# Mutating a minibinder against protein HRI1

The target was protein HRI1 from leotiomyceta.

Target sequence: MASFQLHNASPNQPEIPTPLPKIFTLRTPPSCDAWRKPPSTNDFNAPFLVRTIALSSLRAARVTVTAQWKTKFDQGGLLLVLPPHKKTDDRNHRSQRRWVKTGIEFFEGKPNISTVASDRWSDWSLAPLPEDSARKITIELSREVANHEKTSTLWVHFVDPVSGNKRPLREVAWVFEEENLNGDGECEIGVYSAKPIRDEDDGEKELDVSFEDLIIEEW

Starting minibinder sequence: MIDEEIERVFAEIMRELEGMDPDDPEYKKIAARAEEATYEWKRGLRPGREALAELRRLLRRARAR

Folding the sequences together gives this model.
Amino acid sequence: MASFQLHNASPNQPEIPTPLPKIFTLRTPPSCDAWRKPPSTNDFNAPFLVRTIALSSLRAARVTVTAQWKTKFDQGGLLLVLPPHKKTDDRNHRSQRRWVKTGIEFFEGKPNISTVASDRWSDWSLAPLPEDSARKITIELSREVANHEKTSTLWVHFVDPVSGNKRPLREVAWVFEEENLNGDGECEIGVYSAKPIRDEDDGEKELDVSFEDLIIEEW
Amino acid sequence: MIDEEIERVFAEIMRELEGMDPDDPEYKKIAARAEEATYEWKRGLRPGREALAELRRLLRRARAR
Repeated sequence: MASFQLHNASPNQPEIPTPLPKIFTLRTPPSCDAWRKPPSTNDFNAPFLVRTIALSSLRAARVTVTAQWKTKFDQGGLLLVLPPHKKTDDRNHRSQRRWVKTGIEFFEGKPNISTVASDRWSDWSLAPLPEDSARKITIELSREVANHEKTSTLWVHFVDPVSGNKRPLREVAWVFEEENLNGDGECEIGVYSAKPIRDEDDGEKELDVSFEDLIIEEW
Repeated sequence: MIDEEIERVFAEIMRELEGMDPDDPEYKKIAARAEEATYEWKRGLRPGREALAELRRLLRRARAR
């Protein structure tokens, strides 16, 4: 059984207990992100806490995320990572991991629901939080089931934490395609945080992103 | 190649900042604004010419101390 592993951790990150507590925090140094854009941007230095499972077993992942959102591009949420495409020419070609991140991102003076799907390059979408004063959301990644069959599609939903009602935010159609599922196709699933630019008043200040009730469901 | 020029000017700014006191308000302003311009460009929110112009202005500020 795979345990959670922390990557790109701040030197100042307090130890996260095993098993994960109900609430835990990623401490996020400045100058980090997960973002890929032509011609050459490929940032993947943000902290993330994930476990490895078979991609075919992933049913859903859900978490409640919050922070003291203040600085443009500060982020926290769910992260799903897939390995590079198997048809890689290692001699002359650099394959890159693929990923989907979704959660809160501070943008234009307020927190937003942010989703980025990065196959070859990043594809970014934003939606407002349900309430103007909100700074906490529950977000879910899940594999689509249509006509009683699992499809290739990953859905991103906002989840009302009281009612459990879900609002669809975005589909990502390629996550569970057969190429990715074949053999022992694995993924990493968990949480991430990012702080792409430093605070002007304190350039070394780190962002604490809190996560509550991280759940990873398998079929 | 504007992306290479942006990266080059950003690196020059950071080298100039190594000679400044990190607690100096001017250091803090230059560092934060250089990062903001660069990341807005990386996100496609700021045209490369505008980002480069801002970075060049910030480099001049860093050199002027």

All structures and binding effects described here were predicted by computation, not measured in a laboratory.

## Design 1: A31R+E35I+E36S

On the binder's second helix, Ala31 rested against the target's Arg198 and Glu36 against its Ile197. Binder Glu35 touched both, forming a salt bridge with Arg198 and hydrogen bonds to that residue's backbone and to target Ser31.

The predicted effect was strongly negative, and the binder could not be placed reliably. Isoleucine cannot make glutamate's polar bonds, and the new arginine may have repelled Arg198.

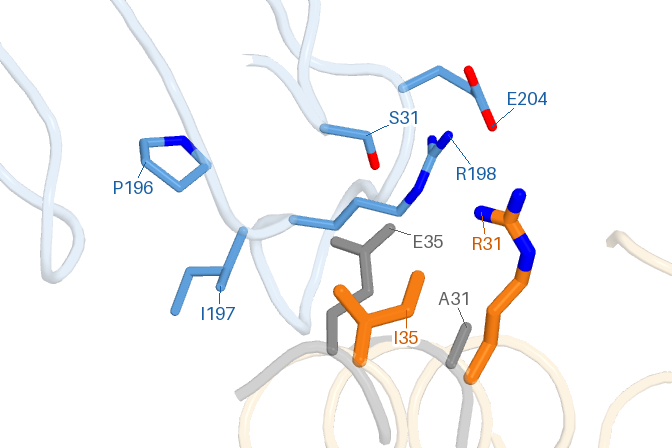
E35I and A31R near target Ser31, Ile197 and Arg198, with old side chains gray, new ones orange and target residues blue. The close-ups each come from a single predicted structure, whose polar contacts are dashed; some don't hold up in repeat predictions, and the text doesn't count them.

## Design 2: E35K+K42L

Binder Glu35 paired with target Arg198. Farther along the helix, Lys42 paired with the target's Asp43, touched its Thr41 and made a backbone hydrogen bond to its Trp35.

Against the starting design, the mutations had a large negative predicted effect and left no dependable binding geometry. Reversing one charge and removing the other probably cost the salt bridges.

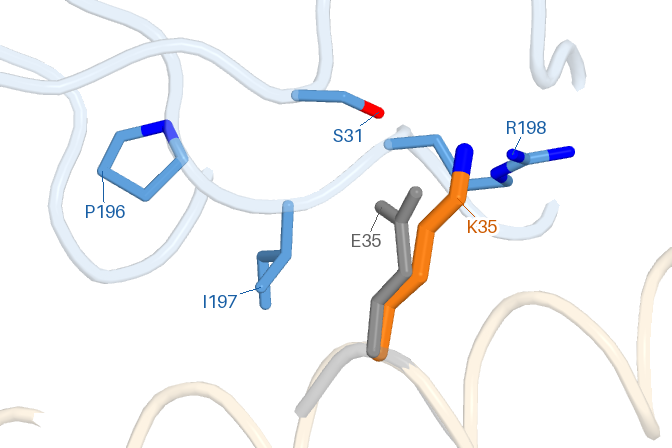
E35K overlaid on the earlier pose, near target Ser31 and Arg198.

## Design 3: K42R+R43A+L45F

Binder Lys42 paired with target Asp43. Its neighbor Arg43 formed salt bridges with the target's Asp33 and Glu105 while lying against Trp35, Phe73 and Trp124. In the following binder loop, Leu45 touched target Phe73, Phe107 and Trp124.

The predicted effect was sharply negative, with no trustworthy placement. Losing arginine's charge and reach was a plausible cause, although that mutation was not tested alone.

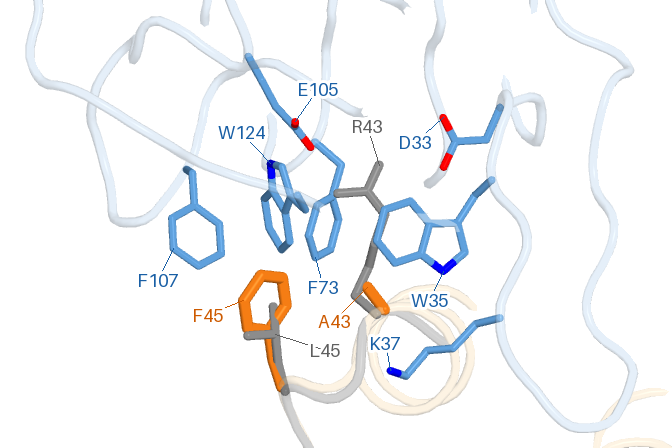
R43A and L45F overlaid on the earlier pose, among target Asp33, Phe73, Glu105 and Trp124.

## Design 4: K28I+A31E+Y39Q

Binder Lys28 hydrogen-bonded to the backbone of target Asp201, Ala31 touched target Arg198, and Tyr39 lay against target Pro196 and Ile197.

Together, the mutations had a neutral predicted effect, so the start remained the running best. Ile28 met target Glu200, Glu31 formed a salt bridge with Arg198, and Gln39 kept tyrosine's partners while adding target Phe73. Binder Glu36, however, now sat near the like-charged Glu200, which may have offset any gain.

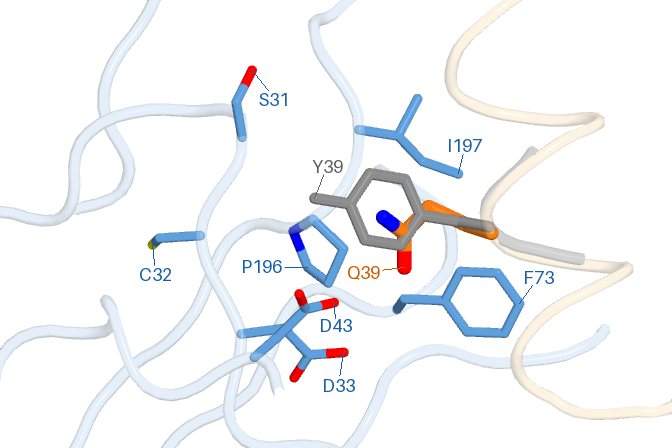
Y39Q beside target Phe73, Pro196 and Ile197.

## Design 5: Y39F+E40D

Binder Tyr39 contacted target Pro196 and Ile197, while the adjacent Glu40 paired with target Lys72 and touched Phe73.

The predicted effect was positive, making this the running best. Phe39 settled against target Ser31, Phe73 and Pro196, and Asp40 kept the salt bridge. Elsewhere, binder Pro22 and Tyr27 reached target Glu204, while Leu45 left target Trp124. The shorter acid may have made room for the ring beside Phe73.

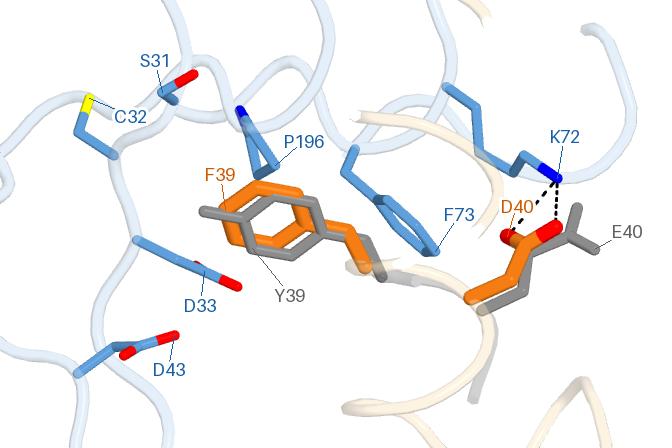
Y39F and E40D with target Ser31, Lys72, Phe73 and Pro196.

## Design 6: I13V+K28V+E35L+F39R

Ile13, on the binder's first helix, had no lasting target contact, and Lys28 only grazed target Glu200 and Asp201. Glu35 bonded to target Ser31 and Arg198, while Phe39 lay against target Ser31, Phe73 and Pro196.

A large negative effect was predicted. Val28 touched target Glu200 and Asp202, and Arg39 gained backbone hydrogen bonds and a salt bridge to target Asp43. Leu35 stayed against Arg198 but lacked glutamate's polar bonds, and binder Pro22 and Tyr27 lost target Glu204. These losses may have outweighed the new bonds.

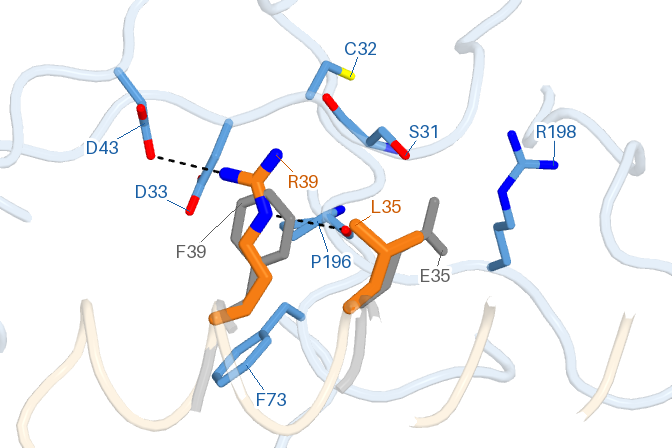
F39R and E35L near target Ser31, Asp43 and Arg198.

## Design 7: E7Q+L17A+A32S+E36L

Neither Glu7 nor Leu17, both on the binder's first helix, consistently reached the target. On the second, Ala32 touched target Glu200, and Glu36 paired with target Lys72 while touching Ile197.

This combination had a positive predicted effect and became the running best. Ser32 added a hydrogen bond to the backbone of target Arg198, and Leu36 retained only the Ile197 contact. Gln7 brushed target Ser40 and Thr41, while Ala17 stayed clear. The serine bond may have helped, but its contribution was not isolated.

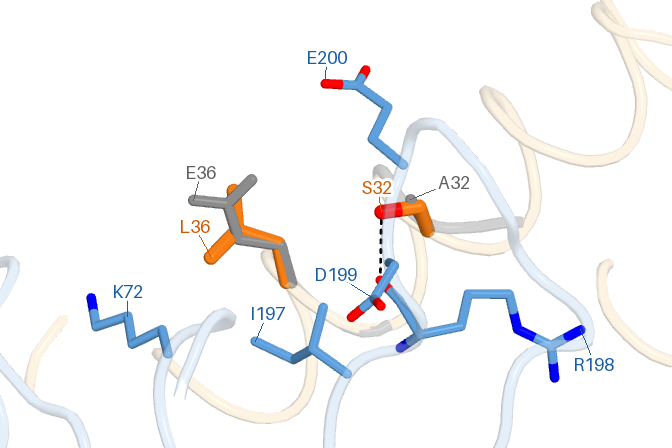
A32S and E36L beside target Lys72, Ile197, Arg198 and Glu200.

## Design 8: Q7R+I13V+L36E+F39Y

In the binder, Gln7 skimmed target Ser40 and Thr41, Ile13 had no regular partner, Leu36 touched target Ile197, and Phe39 met target Ser31, Phe73 and Pro196.

The predicted effect was negligible, and the mutations were not kept. Arg7 hydrogen-bonded to Ser40 and Thr41, Glu36 regained target Lys72, and Tyr39 bonded to the Ser31 backbone. Perhaps these bonds only repaid the cost of taking polar groups out of water.

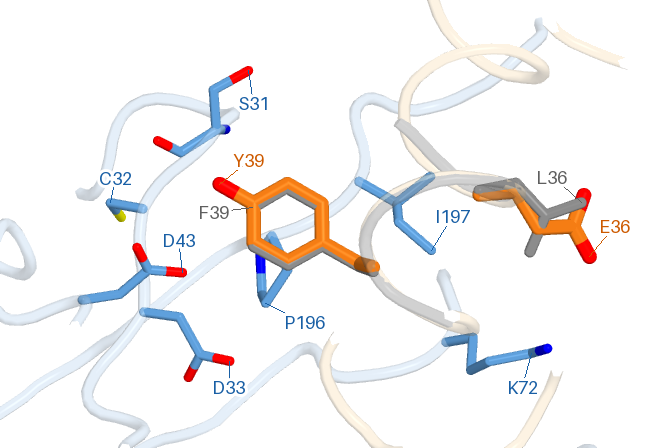
F39Y and L36E with target Ser31, Lys72, Pro196 and Ile197.

## Design 9: K28P+L36E+T38L

On the binder's second helix, Lys28 lightly touched the target loop from Glu200 to Gly203, Leu36 rested on target Ile197, and Thr38 had no persistent target contact.

Here the predicted effect was positive, and all three mutations were carried forward. Glu36 restored the salt bridge with target Lys72, Pro28 only skirted the loop, and Leu38 remained off the interface. Binder Lys29, Ser32 and Phe39 gained packing against target Glu200, Arg198 and Asp33, respectively. Since L36E also appeared in the neutral design 8, a subtle repositioning of the helix may have contributed.

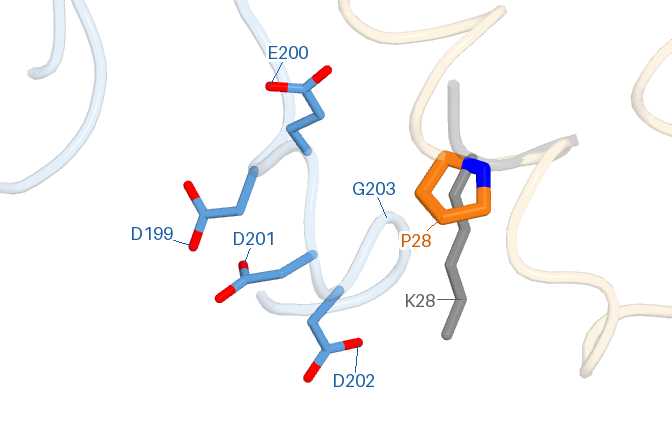
K28P beside the target loop from Asp199 to Gly203.

## Design 10: D3N+E35W

Binder Asp3 touched target Pro39 and hydrogen-bonded to Ser40, while binder Glu35 held its bonds to target Ser31 and Arg198.

Relative to the new running best, the predicted effect was negative. Asn3 kept only the Pro39 contact, and the tryptophan leaned on Ser31 and Arg198 without bonding to them. Nearby packing along the binder helix also receded, suggesting that bulk was a poor substitute for matched polar groups.

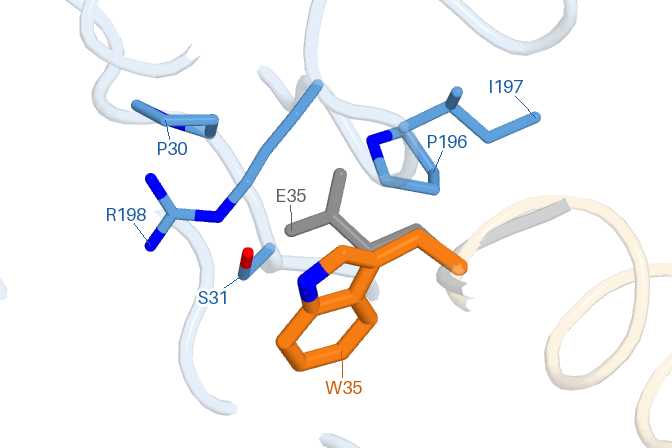
E35W near target Ser31, Ile197 and Arg198.

## Design 11: Y27R+P28I

Binder Tyr27 hydrogen-bonded to target Arg198 and Glu204, and Pro28 made only glancing contact with the same loop.

The pair was roughly neutral in predicted effect, leaving the running best unchanged. Arg27 formed a salt bridge with Glu204, and Ile28 lay against target Glu200, Asp202 and Gly203. The new interactions seemed to be worth about as much as the old.

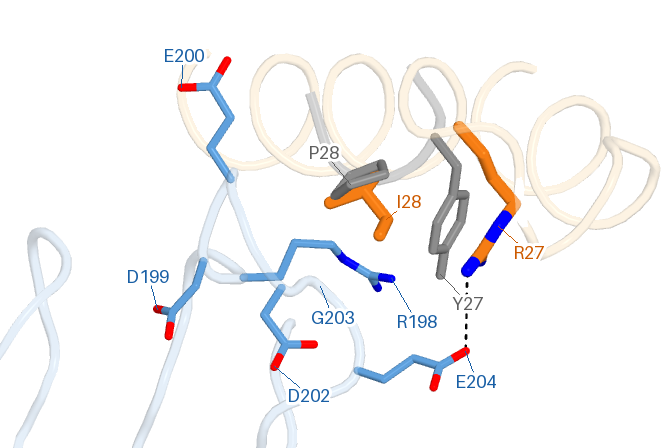
P28I and Y27R alongside target Arg198, Glu200, Asp202 and Glu204.

## Design 12: Y27W+P28H+E35M+R43I

Binder Tyr27 and Glu35 both bonded to target Arg198, with Pro28 at that loop's edge. Binder Arg43 reached target Asp33 and Glu105 among aromatic side chains.

The predicted effect was heavily negative, and no reliable complex emerged. Methionine and isoleucine cannot form salt bridges, which probably mattered, though four simultaneous mutations obscured the cause.

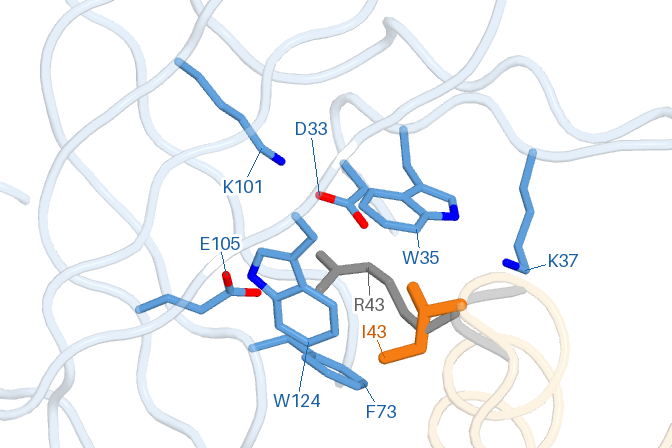
R43I overlaid on the earlier pose, among target Asp33, Trp35, Glu105 and Trp124.

## Design 13: E35W+W41Q+R43Y

Binder Glu35 paired with target Arg198, Trp41 just reached target Thr41, and Arg43 paired with target Asp33 and Glu105.

These mutations produced a strongly negative predicted effect, with the binder's position uncertain. The drop exceeded that of design 10, which shared E35W. Tyrosine may have been unable to stand in for arginine's charge, although W41Q could also have contributed.

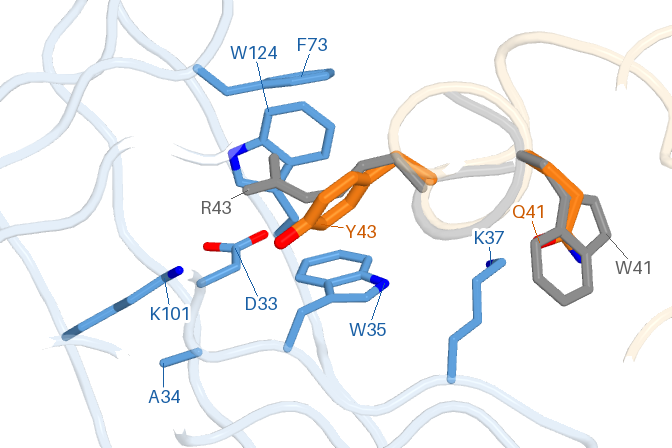
R43Y and W41Q overlaid on the earlier pose, near target Asp33, Trp35, Phe73 and Trp124.

## Design 14: D3L+D40I

Binder Asp3 contacted target Pro39 and Ser40, and binder Asp40 formed a salt bridge with target Lys72.

A negative effect was predicted. Leu3 still touched Pro39 but lost the Ser40 hydrogen bond. Ile40 lay against Lys72 and target Phe73, while binder Leu45 lost contact with that ring. Nonpolar packing apparently did not compensate for the polar bonds.

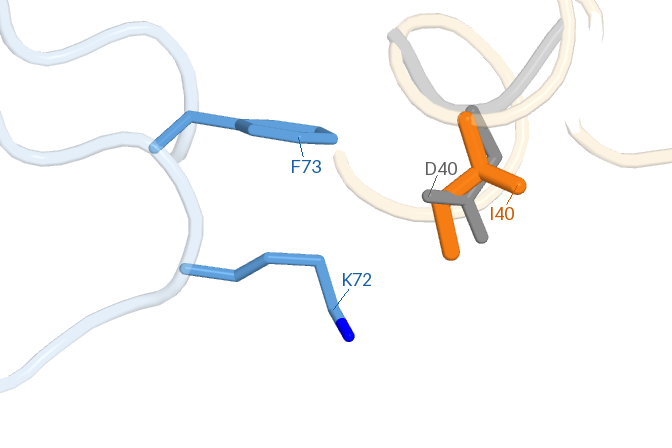
D40I beside target Lys72 and Phe73.

## Design 15: Q7T+A31E+D40K

In the running best, Gln7 had no stable target contact, Ala31 touched target Arg198, and Asp40 paired with target Lys72.

The predicted effect was large and negative. Thr7 stayed off the target and Glu31 paired with Arg198, but Lys40 placed a positive charge beside Lys72. Repulsion was a likely cause, since the design with uncharged Ile40 suffered less and A31E had appeared in a neutral combination.

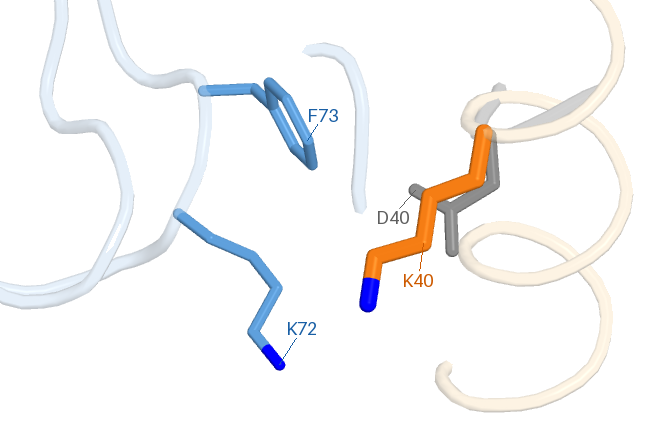
D40K beside target Lys72 and Phe73.

## The final design

Design 9 was the overall best, carrying E7Q+L17A+K28P+A32S+T38L+Y39F+E40D. Relative to the start, the predicted effect was strongly positive, and the interface was modelled with confidence.

Final sequence: MIDEEIQRVFAEIMREAEGMDPDDPEYPKIASRAEEALFDWKRGLRPGREALAELRRLLRRARAR

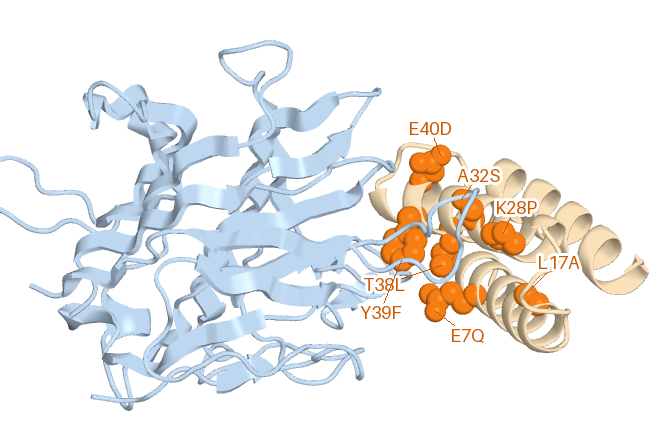
The final complex, with the target pale blue, the binder pale orange and side chains that differ from the start as orange spheres.

## What HRI1 wanted from a binder

The predictions favored a second helix with charges matched to the target. Binder Glu35 engaged target Ser31 and Arg198, Lys42 paired with target Asp43, and Arg43 reached target Asp33 and Glu105 across an aromatic surface. Every design that replaced any of these three fared worse, though always with accompanying mutations.

Around them, the predictions favored an acid at binder position 40 facing target Lys72, phenylalanine at 39 and leucine at 45 against target Phe73, and small hydrogen-bonding side chains at 3 and 32. Binder positions 28 and 36 accepted more varied chemistry.

The changes to avoid were nonpolar or positive residues at binder positions 35 and 40, and loss of arginine at 43. Extra contacts elsewhere did not rescue predicted binding once those charge pairs were broken.